A tryptophan, its broad indole ring set on a helix near an arginine and several small or oily side chains, is the most distinctive residue of this site on Protein aardvark from Phytophthora. All structures and binding effects described here were computed, and none was measured.

Target sequence: MTETNRQRILDANGIDAVLSAMQAFPQHSGVQKRSCWALLTLAGSDLMCDNIAMRGGLGAIIAAMLNCPADEHVQHYGSWALVNLLSGTERLQNFARREGVQEIAQAAHACFPEHEGIQEKTLEILRLLG

Starting minibinder sequence: MKKFIKSRKSAKFLRTLIEVLRAAIAAVDDDDDDDDDDDDGFSKEERKEFIEILEELIEDIKKLEKKQ

Predicted starting complex, target first:
Amino acid sequence: MTETNRQRILDANGIDAVLSAMQAFPQHSGVQKRSCWALLTLAGSDLMCDNIAMRGGLGAIIAAMLNCPADEHVQHYGSWALVNLLSGTERLQNFARREGVQEIAQAAHACFPEHEGIQEKTLEILRLLG
Amino acid sequence: MKKFIKSRKSAKFLRTLIEVLRAAIAAVDDDDDDDDDDDDGFSKEERKEFIEILEELIEDIKKLEKKQ
């Protein structure tokens, strides 16, 4: 019962569908922010975080944040999804360090100084990667 | 002419993407669901919000398809 709805989404290829939308419209902030939010919603369990990561979700969220640096929703949902994905695995943290996520978190932190959610999540990213 | 054909998505690809997104919505939009069938993974409110997110994503894709 705990993972029933998330498992149904996995069985229907929902993760792949969201990632495909992100790849199809990389600079459309509406698509990117809704996709980041969907991935964040799915990232509530270790199983789903593993599935999102295995299908390239970490890279897709990184790309969304790089493509839409001034969109506060992309930065908020993206940084929050990154916190969830990075919290349990050193392998993903090493990948994120290599992909420049520390710089992305610093840029979002500087760009949205009044946004409490972005401030919190970007500092957590920097703590996880530090 | 440098029509950016590689930046255009085929109508078949976009329809397939929309169909898979609708399947993901259907997977969680359970008509037999009780009001308090609040599973550990999704509350009823979170499920409605997730469905709305995907429906709006589909609408954005449909608008972009028509402009292409």

The starting binder laid its first helix along target I9, A17, A21 and F25, and its last helix along H28, R34, W37 and A38. The connecting loop reached target R6 and T41. Each variant was built on the working design, the best so far, which was initially this one.

The first variant combined L21Q and L64R: predicted affinity went down. Binder L21 had rested on target A17, and binder L64 on F25 and H28. Both replacements put polar groups where leucine had supplied a nonpolar surface, a possible cost, but no reliable pose emerged to show it.

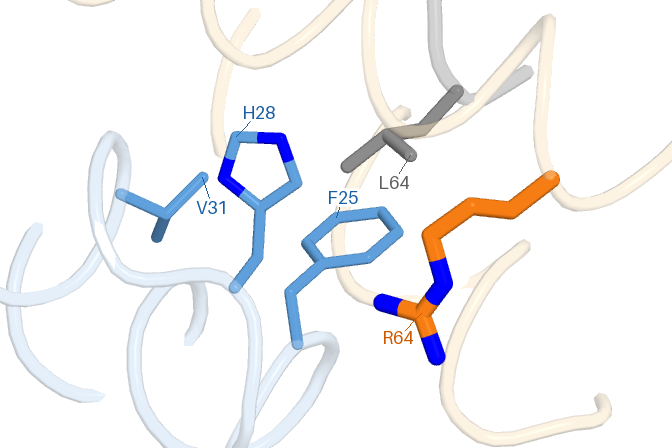
L64R overlaid on the earlier pose near target F25, H28 and V31, with the old side chain gray, the new one orange and target residues blue. The close-ups each come from a single predicted structure, whose polar contacts are dashed; some don't hold up in repeat predictions, and the text doesn't count them.

Introducing F42I and L54V was predicted to lower binding. The binder's loop residue F42 had lain against target N5, R6, I9 and T41, while binder L54 only grazed V18 and A38. The variant could not be placed with confidence. Both side chains stayed hydrophobic but shrank, so they may have filled the space less well.

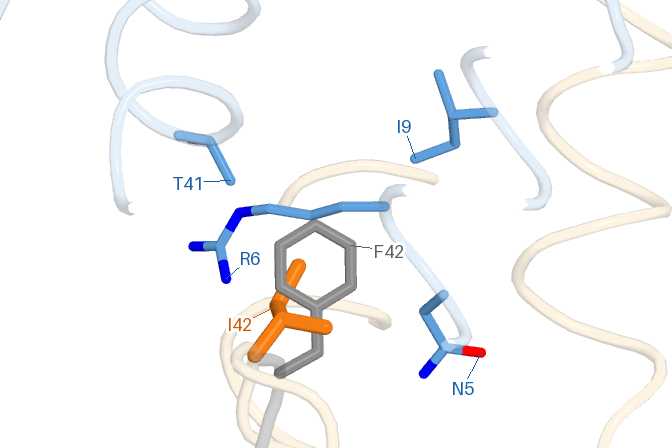
F42I overlaid on the earlier pose near target N5, R6, I9 and T41.

Against K9L with D39H, the working design remained the better predicted binder. Binder K9 had just brushed target A24, and loop residue D39 had no lasting contact. The new pose was uncertain, and such sparse contacts did not explain the loss.

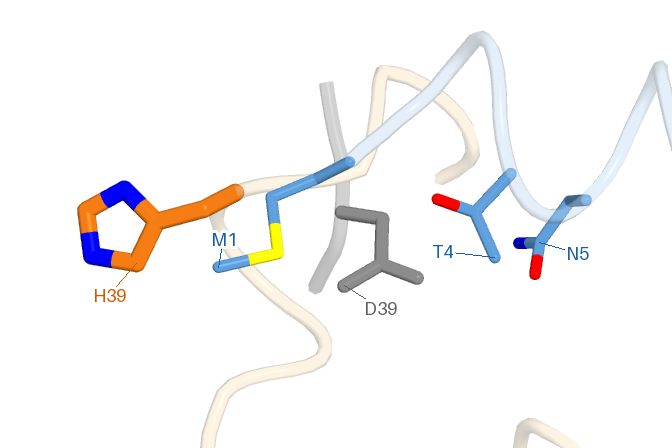
D39H with target M1, T4 and N5.

The binder was next changed by V20E and E56N, with about no net effect on predicted binding. Binder V20 had packed against target N13 and A17, whereas glutamate only skimmed A17. Binder N56 still lay against target R34 but, being neutral, lost the salt bridge made by E56. These contacts seemed dispensable here, though the variant was not adopted.

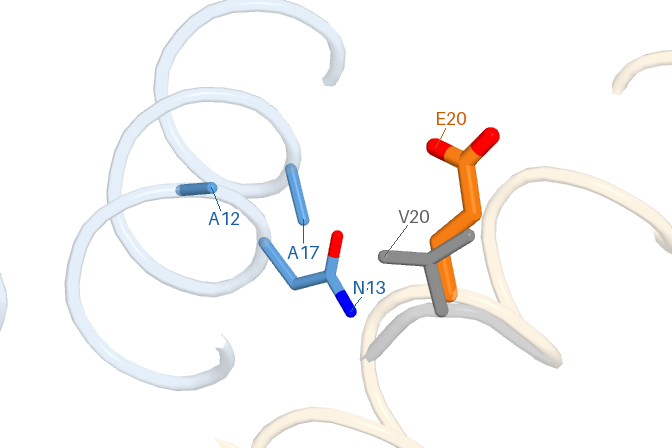
V20E with target A12, N13 and A17.

The variant with A24N and D60N had lower predicted affinity and no dependable pose. Binder A24 had sat lightly by target I9, A12 and G14, and binder D60 had met H28 and formed a salt bridge with R34. Either crowding at 24 or the lost charge at 60 could have been responsible.

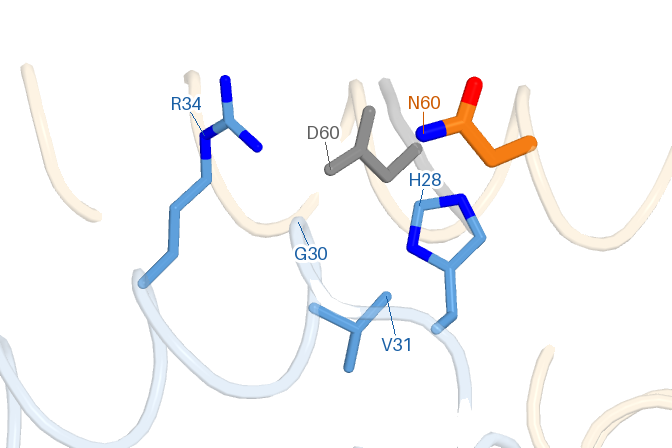
D60N overlaid on the earlier pose near target H28, G30, V31 and R34.

For L21K, A27L and F42Y together, predicted affinity fell. The original binder residues had contacted target A17, R8 and the patch around I9, respectively. The replacements added a charge, bulk and a hydroxyl, and with the pose unresolved their effects could not be separated.

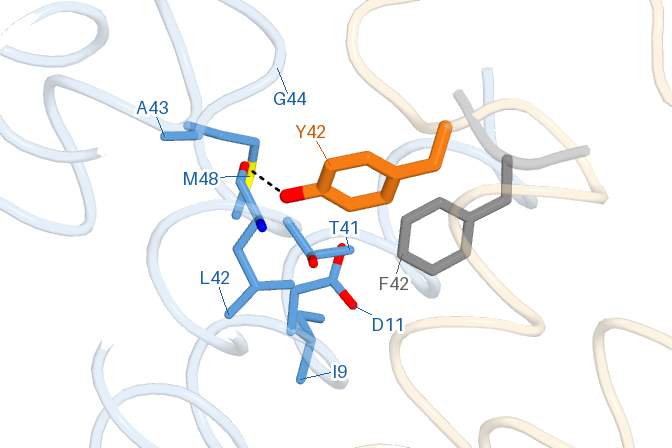
F42Y with target I9, D11, T41, L42, A43, G44 and M48.

Introducing D31V and L64I was predicted to raise binding greatly. Binder position 31, in the acidic loop, made no stable contact before or after. Binder I64 covered target F25 and H28 as leucine had, while binder F42 and F50 lost touch with T41. The contacts did not explain the gain, although a better fit for branched isoleucine or reduced charge in the loop might have contributed. Both replacements entered the working design.

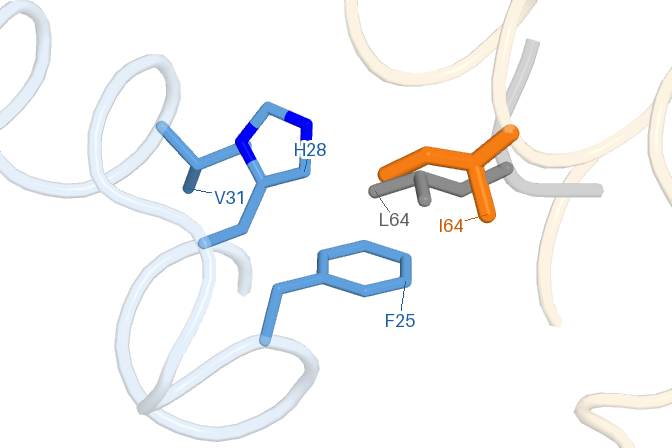
L64I with target F25, H28 and V31.

With A24N and E49L, the variant was predicted to bind less well than the working design. Binder N24 packed on target A12 and hydrogen-bonded to the backbone of A12 and G14, where alanine had hardly reached the surface. Binder L49 lay against target W37 and T41 but gave up glutamate's hydrogen bond to W37. New contacts need not pay for themselves, since an amide must shed water to make them.

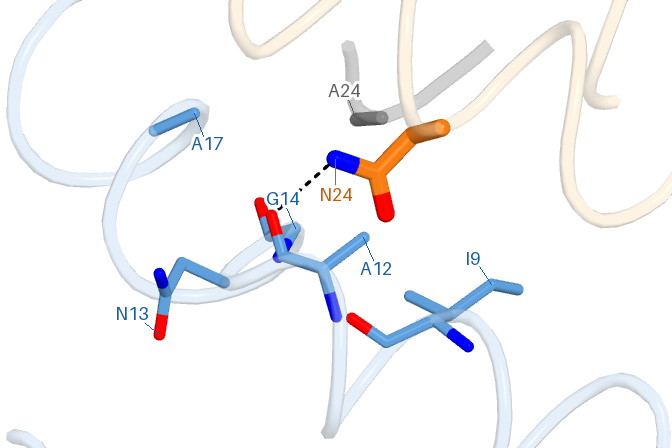
A24N with target I9, A12, N13, G14 and A17.

The binder then received A24T and I53D, and what followed was enhanced predicted binding. Binder T24 settled against target I9 and G14, plausibly because threonine filled a small gap left by alanine. Binder D53 kept isoleucine's contacts with target R34 and W37 but not A38, and its charge may have suited the arginine. Elsewhere, binder E49 lost its hydrogen bond to W37, F50 regained T41, and L57 exchanged A21 for R34. The pair was carried forward.

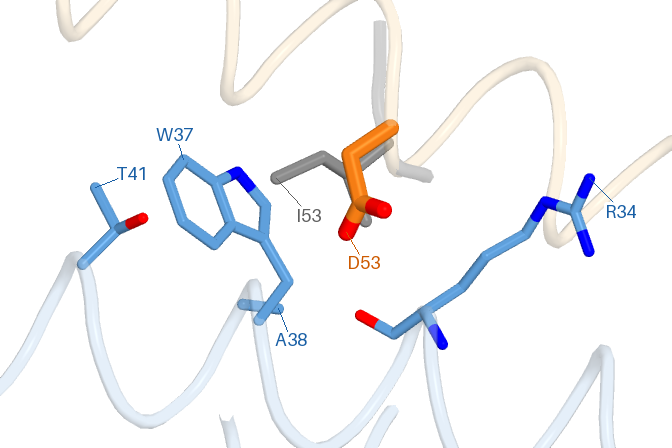
I53D with target R34, W37, A38 and T41.

The A23D, F50W and E56S variant's predicted affinity was far lower, and its pose was unreliable. Binder F50 had nestled among target I9, A38, T41 and L42, where tryptophan may have been too large. Binder A23 had only grazed A12, and losing the salt bridge from E56 to R34 had been tolerated earlier. Suspicion therefore fell on F50W, without proof.

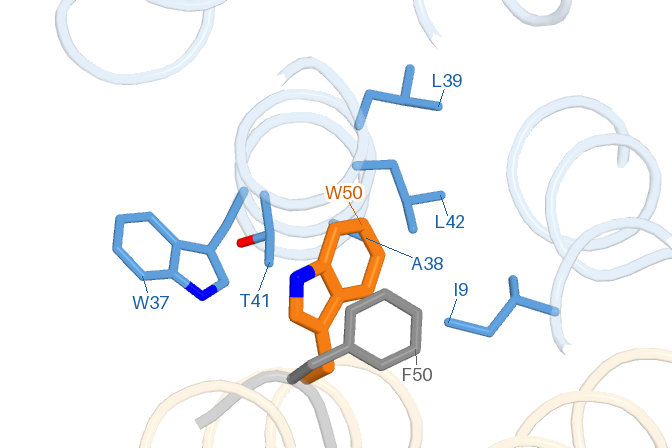
F50W overlaid on the earlier pose near target I9, W37, A38, L39, T41 and L42.

L17V, D53K and L54M came next: predicted affinity dropped sharply. Binder V17 scarcely reached target A17 and A21, which leucine had covered. Binder K53 kept W37 but lost R34, perhaps through repulsion between like charges. Firmer packing of binder M54 on target V18, and a few contacts gained elsewhere, evidently did not compensate.

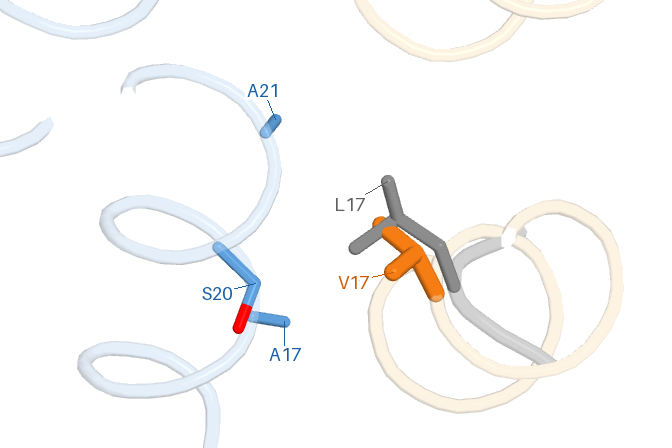
L17V with target A17, S20 and A21.

Introducing D40S and R47I was predicted to weaken binding severely. Binder D40 had touched target T4 and made a backbone hydrogen bond to R6, while binder R47 had only brushed N5. No trustworthy pose was found. Serine can make the same backbone bonds, so altered loop shape or charge was a possible explanation.

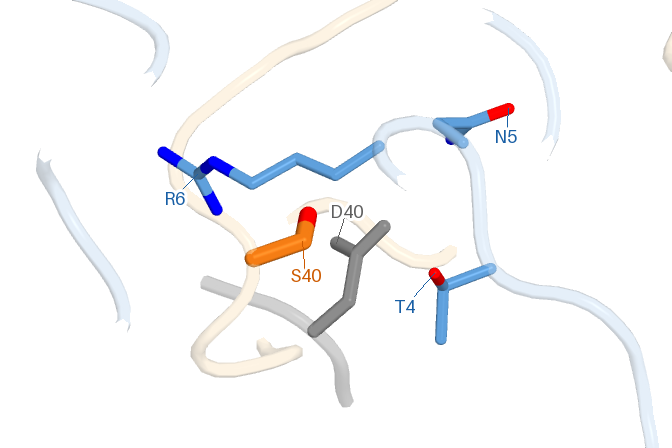
D40S overlaid on the earlier pose near target T4, N5 and R6.

Faced with K9V, T24A and D53V, the working design was again the better predicted binder. Binder V9 kept target F25 but lost A24, and alanine at binder position 24 gave up threonine's packing on I9 and G14. Binder V53 added target A38 to R34 and W37, and E49 recovered its hydrogen bond to W37. The losses along the first helix may have outweighed these gains.

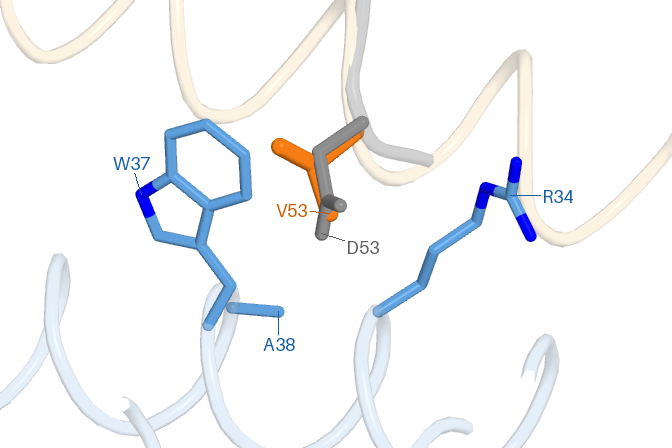
D53V with target R34, W37 and A38.

The binder was changed by T24A, V28E and F42E, bringing a large impairment of predicted binding. All of the original side chains had packed on target I9, with V28 and F42 also meeting N5. The pose became uncertain, as might be expected when carboxylates replace the nonpolar cover over an isoleucine.

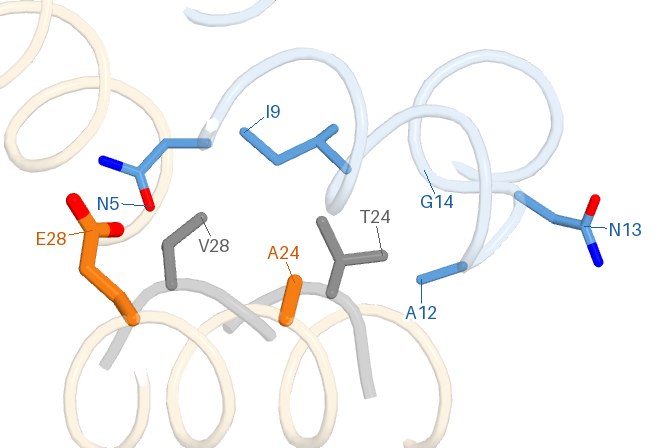
T24A and V28E overlaid on the earlier pose near target N5, I9, A12, N13 and G14.

The K2Y, E46D and D53A variant had higher predicted affinity. Binder position 2 remained without steady contact, and position 46 still only grazed target T41. Binder A53 packed on W37 and A38 and, like L57, no longer met R34. Meanwhile binder E49 packed against W37 and regained its hydrogen bond, and F42 reached target L42. A small, helix-favoring alanine may have let the surfaces settle together, though its share was not isolated. All three replacements were kept.

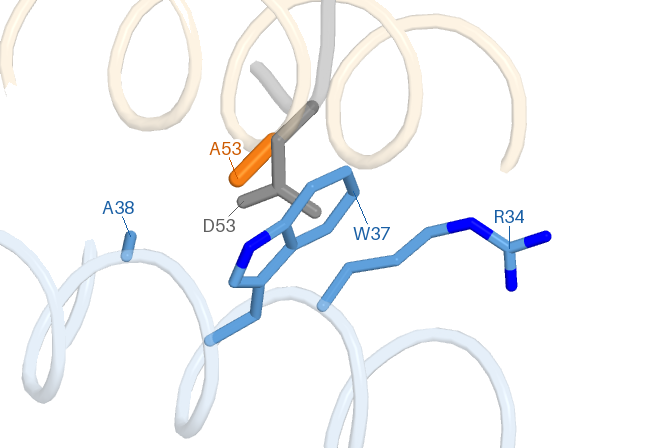
D53A with target R34, W37 and A38.

For V20M, A23T and F50R, predicted affinity was far down. Binder R50 contacted target T41 and L42 but abandoned I9 and A38, suggesting that a charged group suited this nonpolar patch poorly. Binder M20 kept target A17 but lost N13, and T23 made no lasting contact. The pose shifted, parting binder L17 from A17, F42 from T41 and D60 from H28.

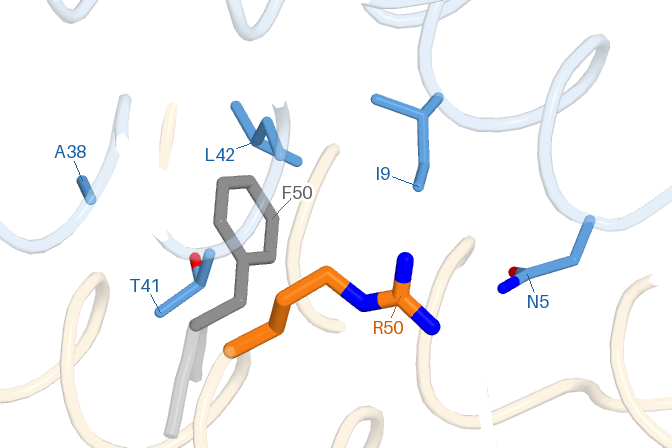
F50R with target N5, I9, A38, T41 and L42.

The best design overall carried K2Y, A24T, D31V, E46D, I53A and L64I. It had a confidently modelled interface and was predicted to bind far better than the start.

Final sequence: MYKFIKSRKSAKFLRTLIEVLRATIAAVDDVDDDDDDDDDGFSKEDRKEFIEALEELIEDIKKIEKKQ

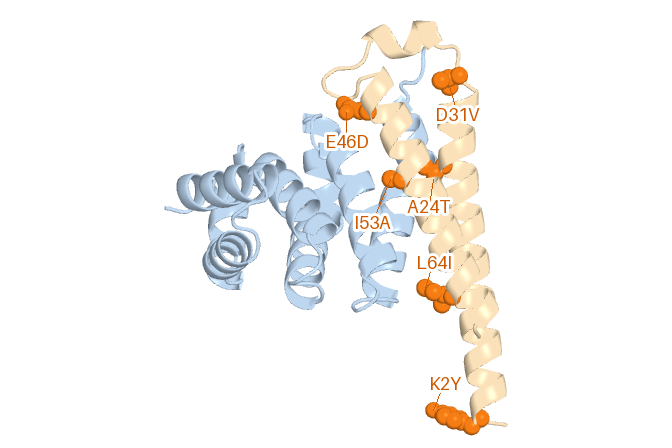
The final complex, with the target pale blue, the binder pale orange and side chains that differ from the start as orange spheres.

The predictions favored nonpolar cover for target I9, A38 and L42, supplied by binder F42 and F50, with V28 and a compact T24 alongside. They favored leucines at binder 17 and 21 over the target's A17 and A21, and isoleucine at 64 against F25 and H28. Target W37 was best served by a small A53 with E49 as a hydrogen-bond partner, and R34 by the acidic D60 and E56, of which E56 appeared expendable. Variants fared worse when they charged or resized either phenylalanine, made position 21 polar, put asparagine at 24 or lysine at 53, or altered loop residues D39 or D40. Because replacements always came in groups, these preferences remained inferences about each position.